Recognition of a strand surface on GrlR by a helical minibinder

A lysine on one strand of GrlR, a negative regulator of type III secretion, offered a binder two things at once: a hydrocarbon stem to pack against and a charged tip to pair with. The design placed against it was a helical minibinder of 83 residues.

Target sequence: MYEGLWTVEFISEMNRTGKGVIILTKDGRLLGGDSGYYYSGTYNIANDNKISGQVLVIRYNPNAMSVLGDKNNFKLYFTGQIDNLHLSATAKTQEMPQYTMKIIANRKADF

Starting binder: MSPAFREAAEIFAEYKKAIFGDAPAERQLELAAKLRKAIRRLDLSDPESRELRENAQKLNDFLERALGEERFERLMREAERRQ

This is the structural model for those sequences.
Amino acid sequence: MYEGLWTVEFISEMNRTGKGVIILTKDGRLLGGDSGYYYSGTYNIANDNKISGQVLVIRYNPNAMSVLGDKNNFKLYFTGQIDNLHLSATAKTQEMPQYTMKIIANRKADF
Amino acid sequence: MSPAFREAAEIFAEYKKAIFGDAPAERQLELAAKLRKAIRRLDLSDPESRELRENAQKLNDFLERALGEERFERLMREAERRQ
């Protein structure tokens, strides 16, 4: 069971870090945010606890700087592993697919 | 550019490559341990050396959370013994 509230942490190859929160819904939605950006996307969980998805990341704070650069929005594609307590994933942006970001998340509350 | 800084910077680049390239955890911690030793030789009055230490710590913190505290400490101790 994967739906719930998760804390998320990420680091990019440019040594920029970030922290936020996300919600995974039963119907495959991913929603969340941090102090500068909000997230809206989808996820799918396959056999053997593989998770994948795509997330639109949108600036709502004009002073914010992304771990991936200074853009108003960008799209992430991620793949990883998930169980009912932990998620680890690798993500790339559509704009700079040669760079990777590492993501971990921990489940803190269910619905 | 000091030889100590050059050595630490080279190990740091290898460590990033291992983490972001999904090398086995044992290799990642081998590089983390090697980097820790190299950082001890840095002159921390130098701003670039302080920045390298800070960036290395960010990777270590992330890796510790990714592997879990117990596994991270065990692999780190094993890597340090092999140095």
């Amino acid at each position: 069971m994967y739906e719930g509230l998760w804390t998320v942490e990420f680091i990019s190859e440019m040594n920029r870090t970030g922290k936020g929160v996300i919600i995974l819904t039963k119907d495959g939605r991913l929603l969340g945010g941090d102090s500068g950006y909000y997230y809206s996307g989808t996820y799918n969980i396959a056999n053997d606890n593989k998770i994948s998805g795509q997330v639109l990341v949108i600036r709502y704070n004009p002073n914010a700087m992304s771990v991936l650069g200074d853009k108003n929005n960008f799209k992430l594609y991620f793949t990883g592993q998930i169980d009912n307590l932990h998620l680890s994933a690798t993500a790339k942006t559509q704009e700079m697919p040669q760079y990777t970001m590492k993501i971990i998340a921990n489940r803190k509350a269910d619905f | 550019m000091s030889p100590a800084f050059r050595e630490a910077a080279e190990i740091f680049a290898e460590y990033k490559k291992a983490i972001f390239g999904d090398a086995p955890a044992e290799r990642q911690l081998e590089l983390a341990a090697k980097l820790r030793k190299a950082i001890r030789r840095l002159d921390l009055s130098d701003p670039e050396s302080r920045e390298l230490r800070e960036n290395a710590q960010k990777l270590n913190d992330f890796l510790e959370r990714a592997l879990g505290e117990e596994r991270f400490e065990r692999l780190m101790r094993e890597a340090e013994r092999r140095q």

That lysine, target Lys102, touched Phe20 from the binder's first helix and Phe62 from its third, and formed a salt bridge with Asp22 in a binder loop. The site also presented two isoleucines, Ile11 and Ile104, among polar residues such as Glu9, Glu13 and Asn15. Each mutant was built on the running best, initially the starting design, and compared with it. All structures and binding effects were computed rather than measured.

1. Phe12→Ile with Ala66→Ile. Predicted outcome: a large loss of affinity. Binder Phe12 had grazed target Asn15, whereas Ile12 made no steady contact. On the third helix, Ile66 packed against target Ile104, which alanine had scarcely reached. Binder Leu59 shifted from target Ile11 to Asn15, and the backbone of binder Asn55 gained a hydrogen bond to that asparagine. These contacts did not readily explain so large a loss.

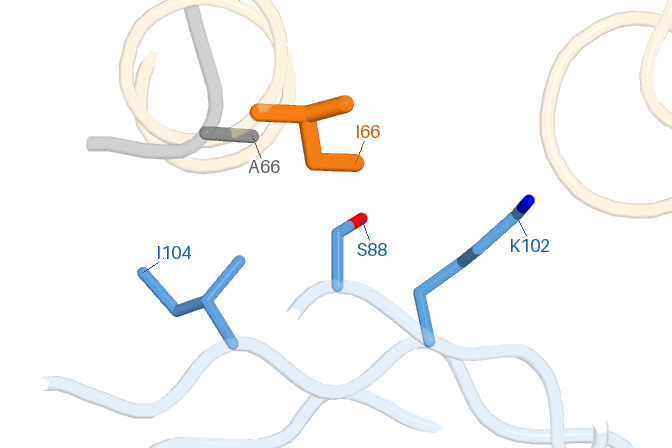
Ala66→Ile beside target Ser88, Lys102 and Ile104, with the old side chain in gray, the new one in orange and target residues in blue. Only one of the repeated predictions is pictured each time, with dashes for its possible hydrogen bonds; only those that persist from model to model count as bonds in the text.

2. If Phe62→Ile were made, binding would probably be severely compromised. The ring had lain across target Phe10, Ile11, Lys102, Ile103 and Ile104, and without it the binder could not be placed reliably. Since isoleucine is also hydrophobic, the breadth and flatness of the ring seemed to matter here.

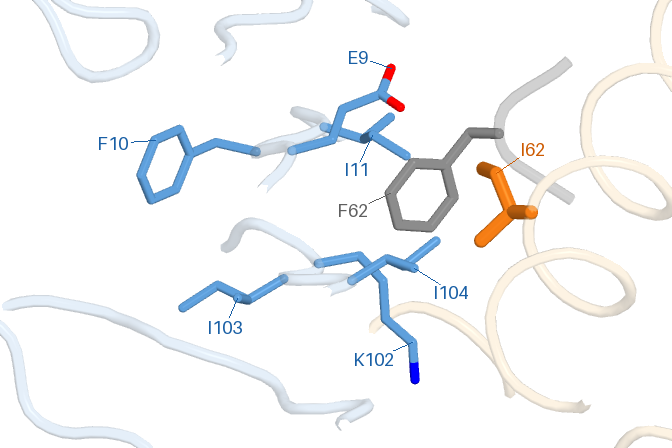
Phe62→Ile among target residues including Ile11, Lys102 and Ile104.

3. Once Ile19→Thr and Lys58→Met were made, the predicted interaction was badly undermined. Binder residue 19 only brushed target Lys102 in either form. Lys58 had donated a hydrogen bond to the backbone of target Asn15, which methionine cannot do; Met58 kept the packing against target Thr17 and added Glu9. Binder Arg65 abandoned its salt bridge with Glu9 for target His86 and Leu87, binder Asp61 came close to the like-charged Glu9, and binder Asn55 left Asn15. This disturbed polar network was a plausible cause.

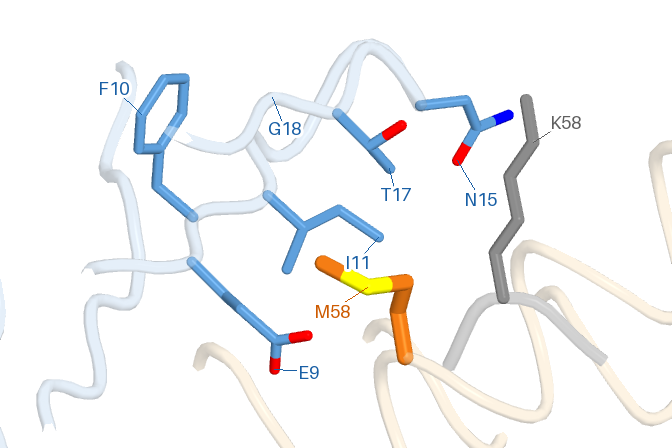
Lys58→Met near target Glu9, Asn15 and Thr17.

4. Phe20→Met with Phe62→Leu gave a large predicted loss of affinity. Phe20 had covered target Ile11, Ser12, Glu13, Thr100 and Lys102, adjoining the patch beneath binder Phe62. With both rings replaced by aliphatic chains, no dependable binding mode emerged, and the share of each mutation could not be separated.

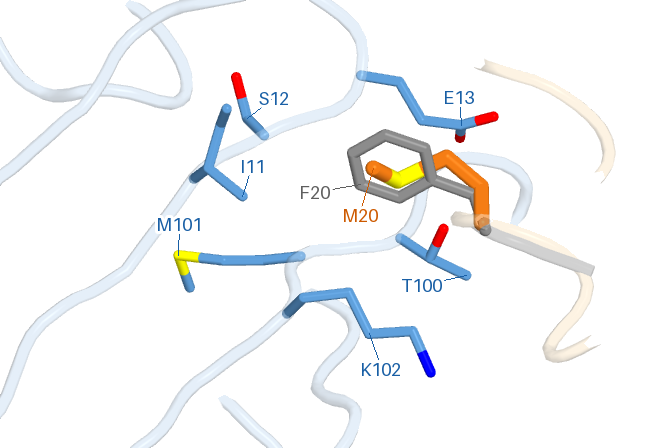
Phe20→Met overlaid on the earlier pose, with target Ile11, Glu13 and Lys102.

5. With Phe20→Arg, binding would probably be greatly weakened. The model no longer settled on a convincing complex. Arginine removed the first helix's ring from the interface and would have set a positive charge beside target Lys102, and either change could have contributed.

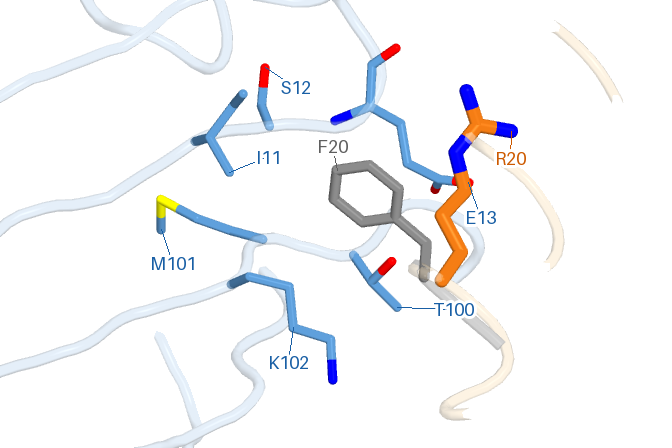
Phe20→Arg superposed on the earlier pose, beside target Glu13, Thr100 and Lys102.

6. After Phe20→Leu and Asn55→Asp, the modelled interaction was severely undermined, and the binder's position became uncertain. Leucine offered less surface than the ring it replaced, while aspartate put a charge where the neutral Asn55 of the third helix had rested against target Asn15. Neither mutation was tested alone.

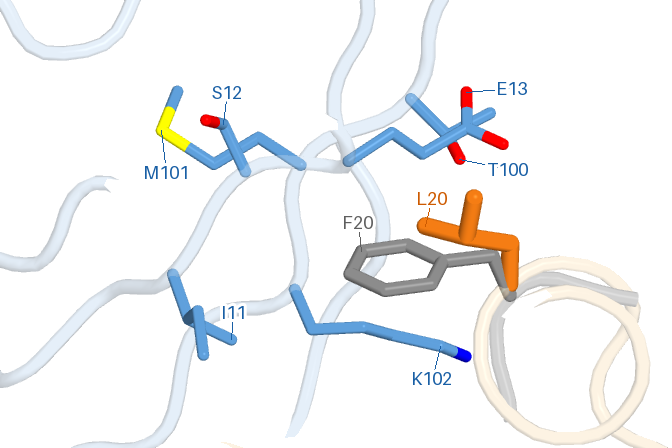
Phe20→Leu laid onto the earlier pose, with target Ile11, Ser12 and Glu13.

7. Asp22→Ser with Phe62→Asn. Predicted outcome: a steep fall in affinity. Serine gave up the loop's salt bridge to target Lys102, and asparagine put a small polar group in place of the ring that had spanned target Ile11 and Ile104. No trustworthy complex remained, perhaps because the lysine lost a charged and a nonpolar partner together.

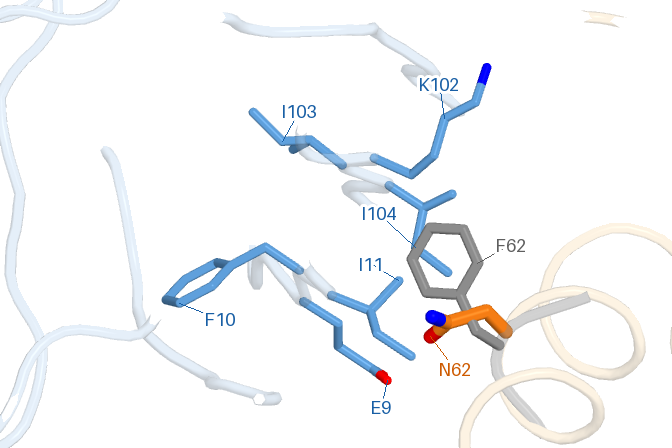
Phe62→Asn overlaid on the earlier pose, with target Ile11, Lys102 and Ile104.

8. If Lys16→Arg and Asp22→Ile were made, binding would probably be heavily compromised. Lys16, on the first helix, had packed against target Glu13 and hydrogen-bonded to its backbone. Arginine kept the charge with a different geometry, while Ile22 could not pair with target Lys102. The binder lacked a reliable placement although it retained Phe20 and Phe62, suggesting that the rings alone were insufficient.

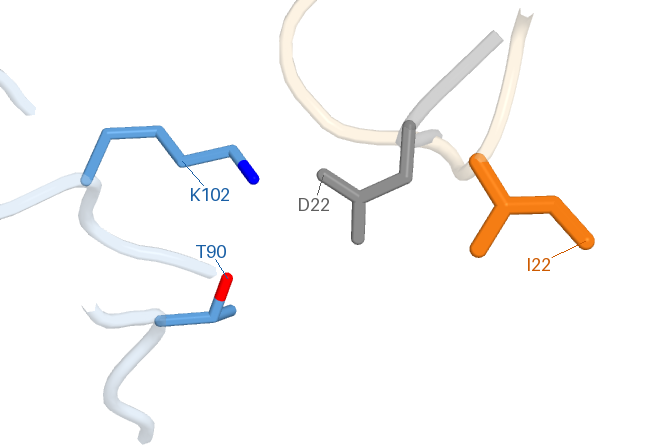
Asp22→Ile superposed on the earlier pose, beside target Thr90 and Lys102.

9. Once Arg65→Asn and Ala66→Asp were made, the computed interaction was greatly weakened, and the bound arrangement was left in doubt. Arg65 had formed a salt bridge with target Glu9, and Ala66 had lain at the edge of target Ile104. Making this turn of the third helix more negative probably suited neither the acidic neighbor nor the hydrophobic one.

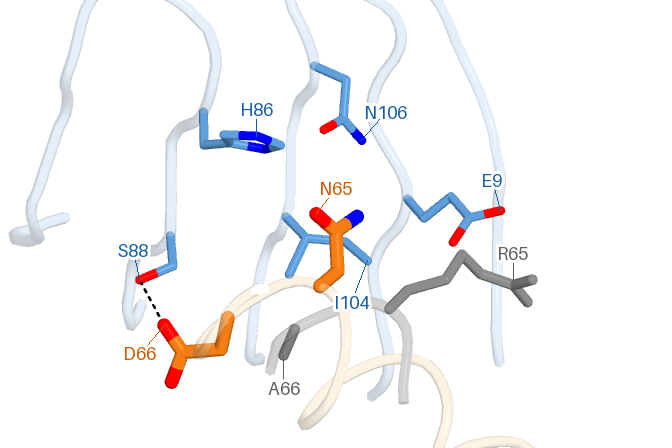
Arg65→Asn and Ala66→Asp near target Glu9, Ile104 and Asn106.

10. Arg65→Ala gave a predicted loss of affinity. Alanine packed against target Ile104 but surrendered the packing and salt bridge with target Glu9. Binder Lys58 lost its hydrogen bond to target Asn15 and displaced binder Leu59 as a contact of target Ile11. New contacts from binder Lys16 to Asn15 and from binder Ile19 to target Lys102 did not compensate, which suggested that the ion pair was useful.

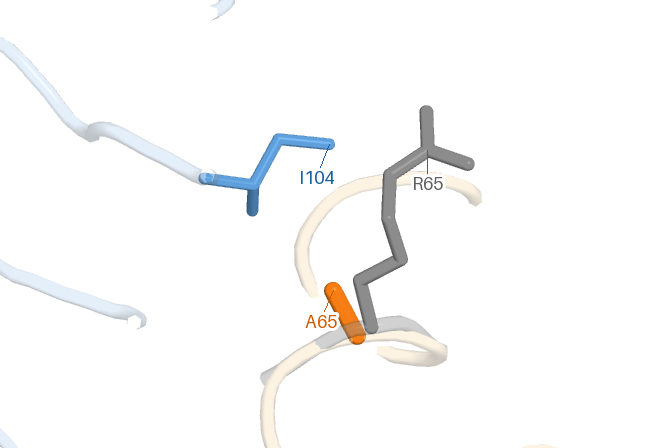
Arg65→Ala beside target Ile104, with the old binder laid onto the new pose.

11. With Phe20→Leu and Lys58→Gln, binding would probably be much poorer. Leucine again replaced the first helix's ring, and glutamine removed the charge from a side chain that had reached target Thr17 and the backbone of Asn15. The complex was too uncertain to show whether glutamine could keep those contacts.

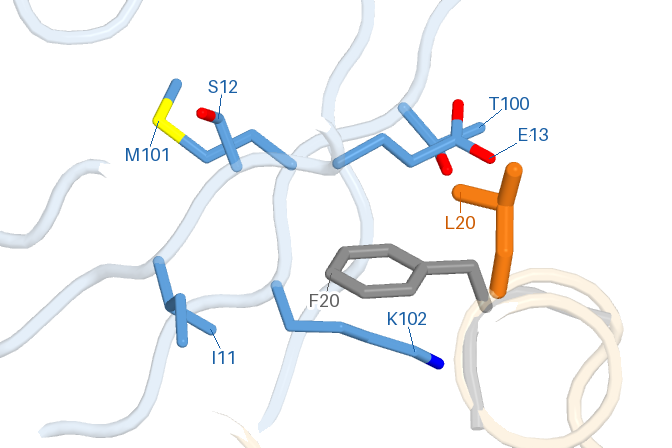
Phe20→Leu overlaid on the earlier pose, with target Thr100, Met101 and Lys102.

12. Once Phe20→Met was made alone, the predicted interaction was severely undermined, with no well-defined docking. This isolated one mutation of mutant 4. Methionine is uncharged and hydrophobic, so the surface from target Ile11 to Lys102 appeared to need a rigid, flat partner, a reading that also fitted the arginine of mutant 5.

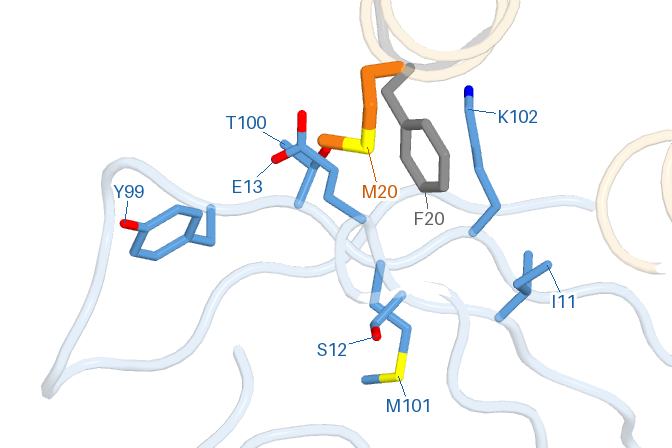
Phe20→Met laid onto the earlier pose, with target Ile11, Glu13, Tyr99 and Lys102.

13. Leu59→Met with Phe62→Ile. Predicted outcome: a large loss of affinity. Leu59 had packed against target Ile11 alongside binder Phe62, and the mutant could not be positioned with confidence. Because Phe62→Ile had a similar effect alone, little could be learned about methionine at position 59.

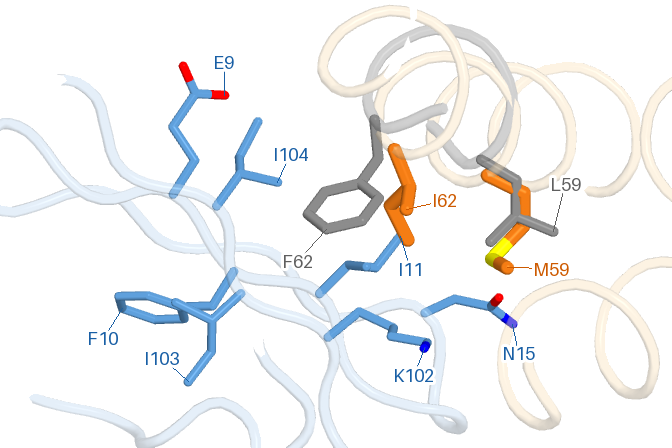
Phe62→Ile and Leu59→Met superposed on the earlier pose, with target Ile11, Asn15 and Ile104.

14. If Leu59→Asn were made, binding would probably be improved. Asparagine kept the packing against target Ile11 and added a hydrogen bond to target Asn15, although binder Lys58 lost its bond to that residue's backbone. An amide of roughly leucine's shape apparently suited this border between nonpolar and polar surface. The mutant became the running best.

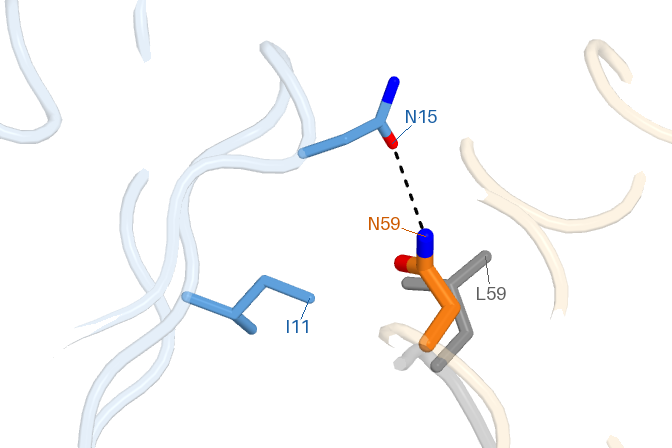
Leu59→Asn with target Ile11 and Asn15.

15. After Phe12→Leu and Phe20→Val, the modelled interaction was badly undermined, and no credible placement was found. Phe12 had only skimmed target Asn15, whereas Phe20 had covered target Ile11 to Glu13 and Thr100 to Lys102. The small valine was the likelier cause, given the single mutations at position 20, but it was not isolated.

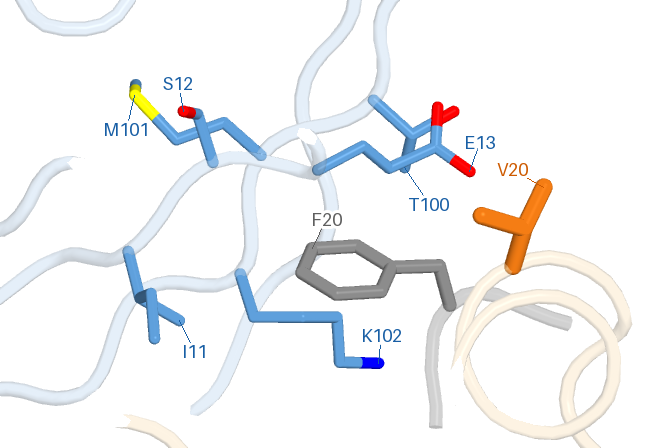
Phe20→Val overlaid on the earlier pose, with target Ile11, Glu13 and Met101.

16. Asn59→Phe with Ala66→Met gave a predicted gain of affinity. Phe59 gave up asparagine's hydrogen bond but packed against both target Ile11 and Asn15, and the longer Met66 settled onto target Ile104, which alanine had hardly touched. Binder Lys16 gained a hydrogen bond to Asn15, and binder Lys58 recovered its bond to that residue's backbone, while binder Phe20 lost its packing against Ile11. Fuller coverage by the third helix may have explained the gain. Both mutations entered the running best.

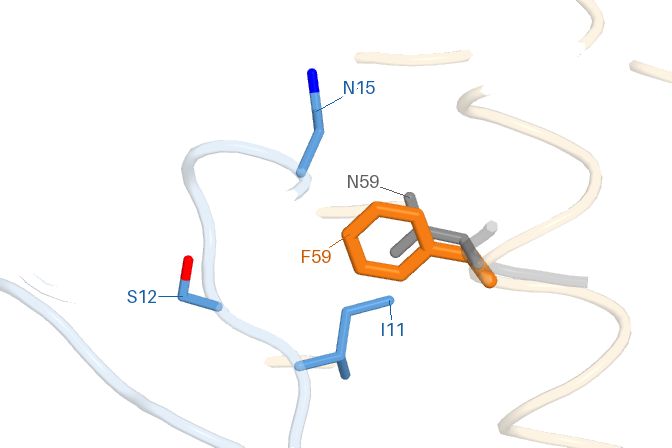
Asn59→Phe with target Ile11, Ser12 and Asn15.

17. If Phe59→Leu were made, binding would probably be compromised. This restored the original residue while keeping Met66, and the leucine only grazed target Ile11 and Asn15. Binder Phe12 and Lys16 lost their packing and hydrogen bond, respectively, with Asn15. Binder Phe20 and Lys58 gained contact with Ile11, and binder Asp22 bonded to target Thr90, without making up the difference. The ring at position 59 thus appeared to contribute in its own right.

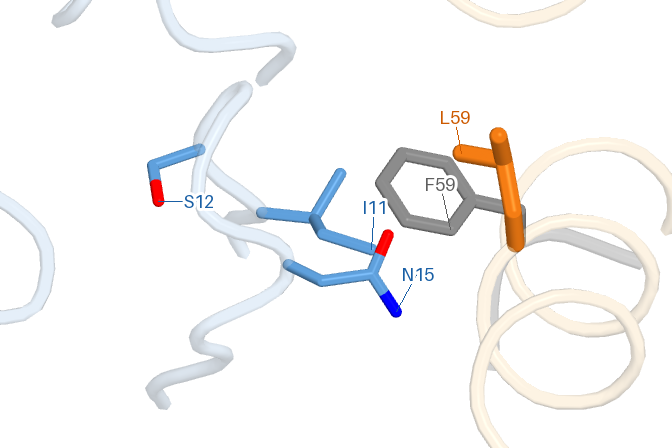
Phe59→Leu with target Ile11, Ser12 and Asn15.

18. Once Lys16→Tyr and Phe62→Tyr were made, the predicted interaction was severely undermined, leaving no reliable complex. Lys16 had hydrogen-bonded to target Asn15 and the backbone of Glu13, and Phe62 had covered target Glu9 to Ile11 and Lys102 to Ile104. Loss of the lysine's bonds or burial of a hydroxyl could have been responsible.

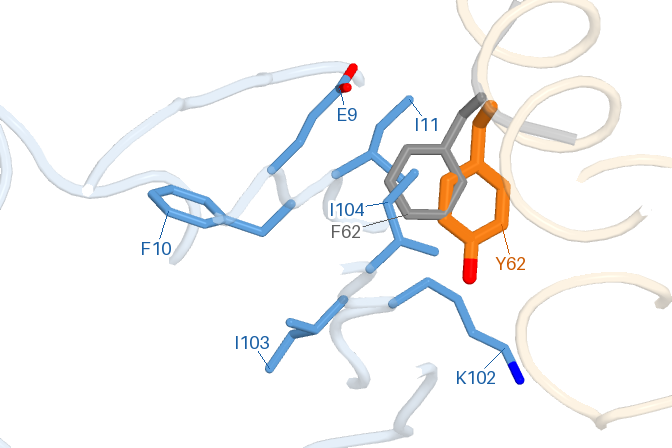
Phe62→Tyr laid onto the earlier pose, with target Glu9, Ile11 and Ile104.

The best design overall was mutant 16, which differed from the start by Leu59→Phe and Ala66→Met. It was predicted to bind far better than the starting design, and its interface was modelled with confidence.

Final binder: MSPAFREAAEIFAEYKKAIFGDAPAERQLELAAKLRKAIRRLDLSDPESRELRENAQKFNDFLERMLGEERFERLMREAERRQ

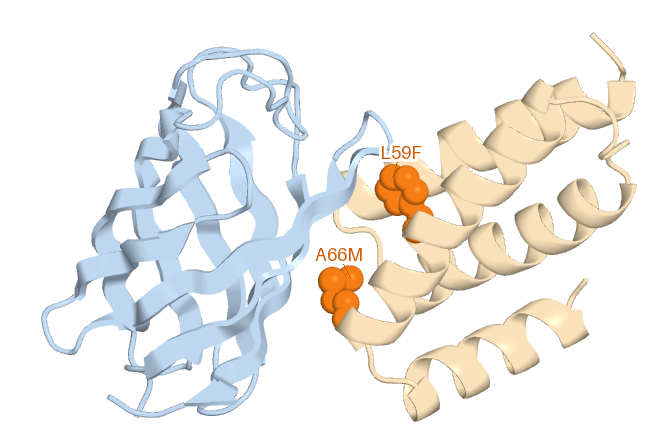
The final complex, with the target in pale blue, the binder in pale orange and the side chains that differ from the start as orange spheres.

The predictions favored phenylalanine at binder positions 20 and 62, both resting against target Lys102 and spreading over the neighboring surface. At position 59 they favored a side chain that engaged both target Ile11 and Asn15: asparagine and phenylalanine did so by different chemistry, and each outperformed leucine. Methionine at 66, against target Ile104, belonged to the best combination, although its separate contribution was never established.

Around this core, the favored design paired Arg65 with target Glu9 and Asp22 with target Lys102, and used Lys16 and Lys58 as hydrogen-bond donors to target Glu13 and Asn15. Of these, only Arg65 was tested alone. The predictions argued against stripping away these polar partners, and most clearly against trading the ring at 20 or 62 for a nonaromatic side chain, even a hydrophobic one.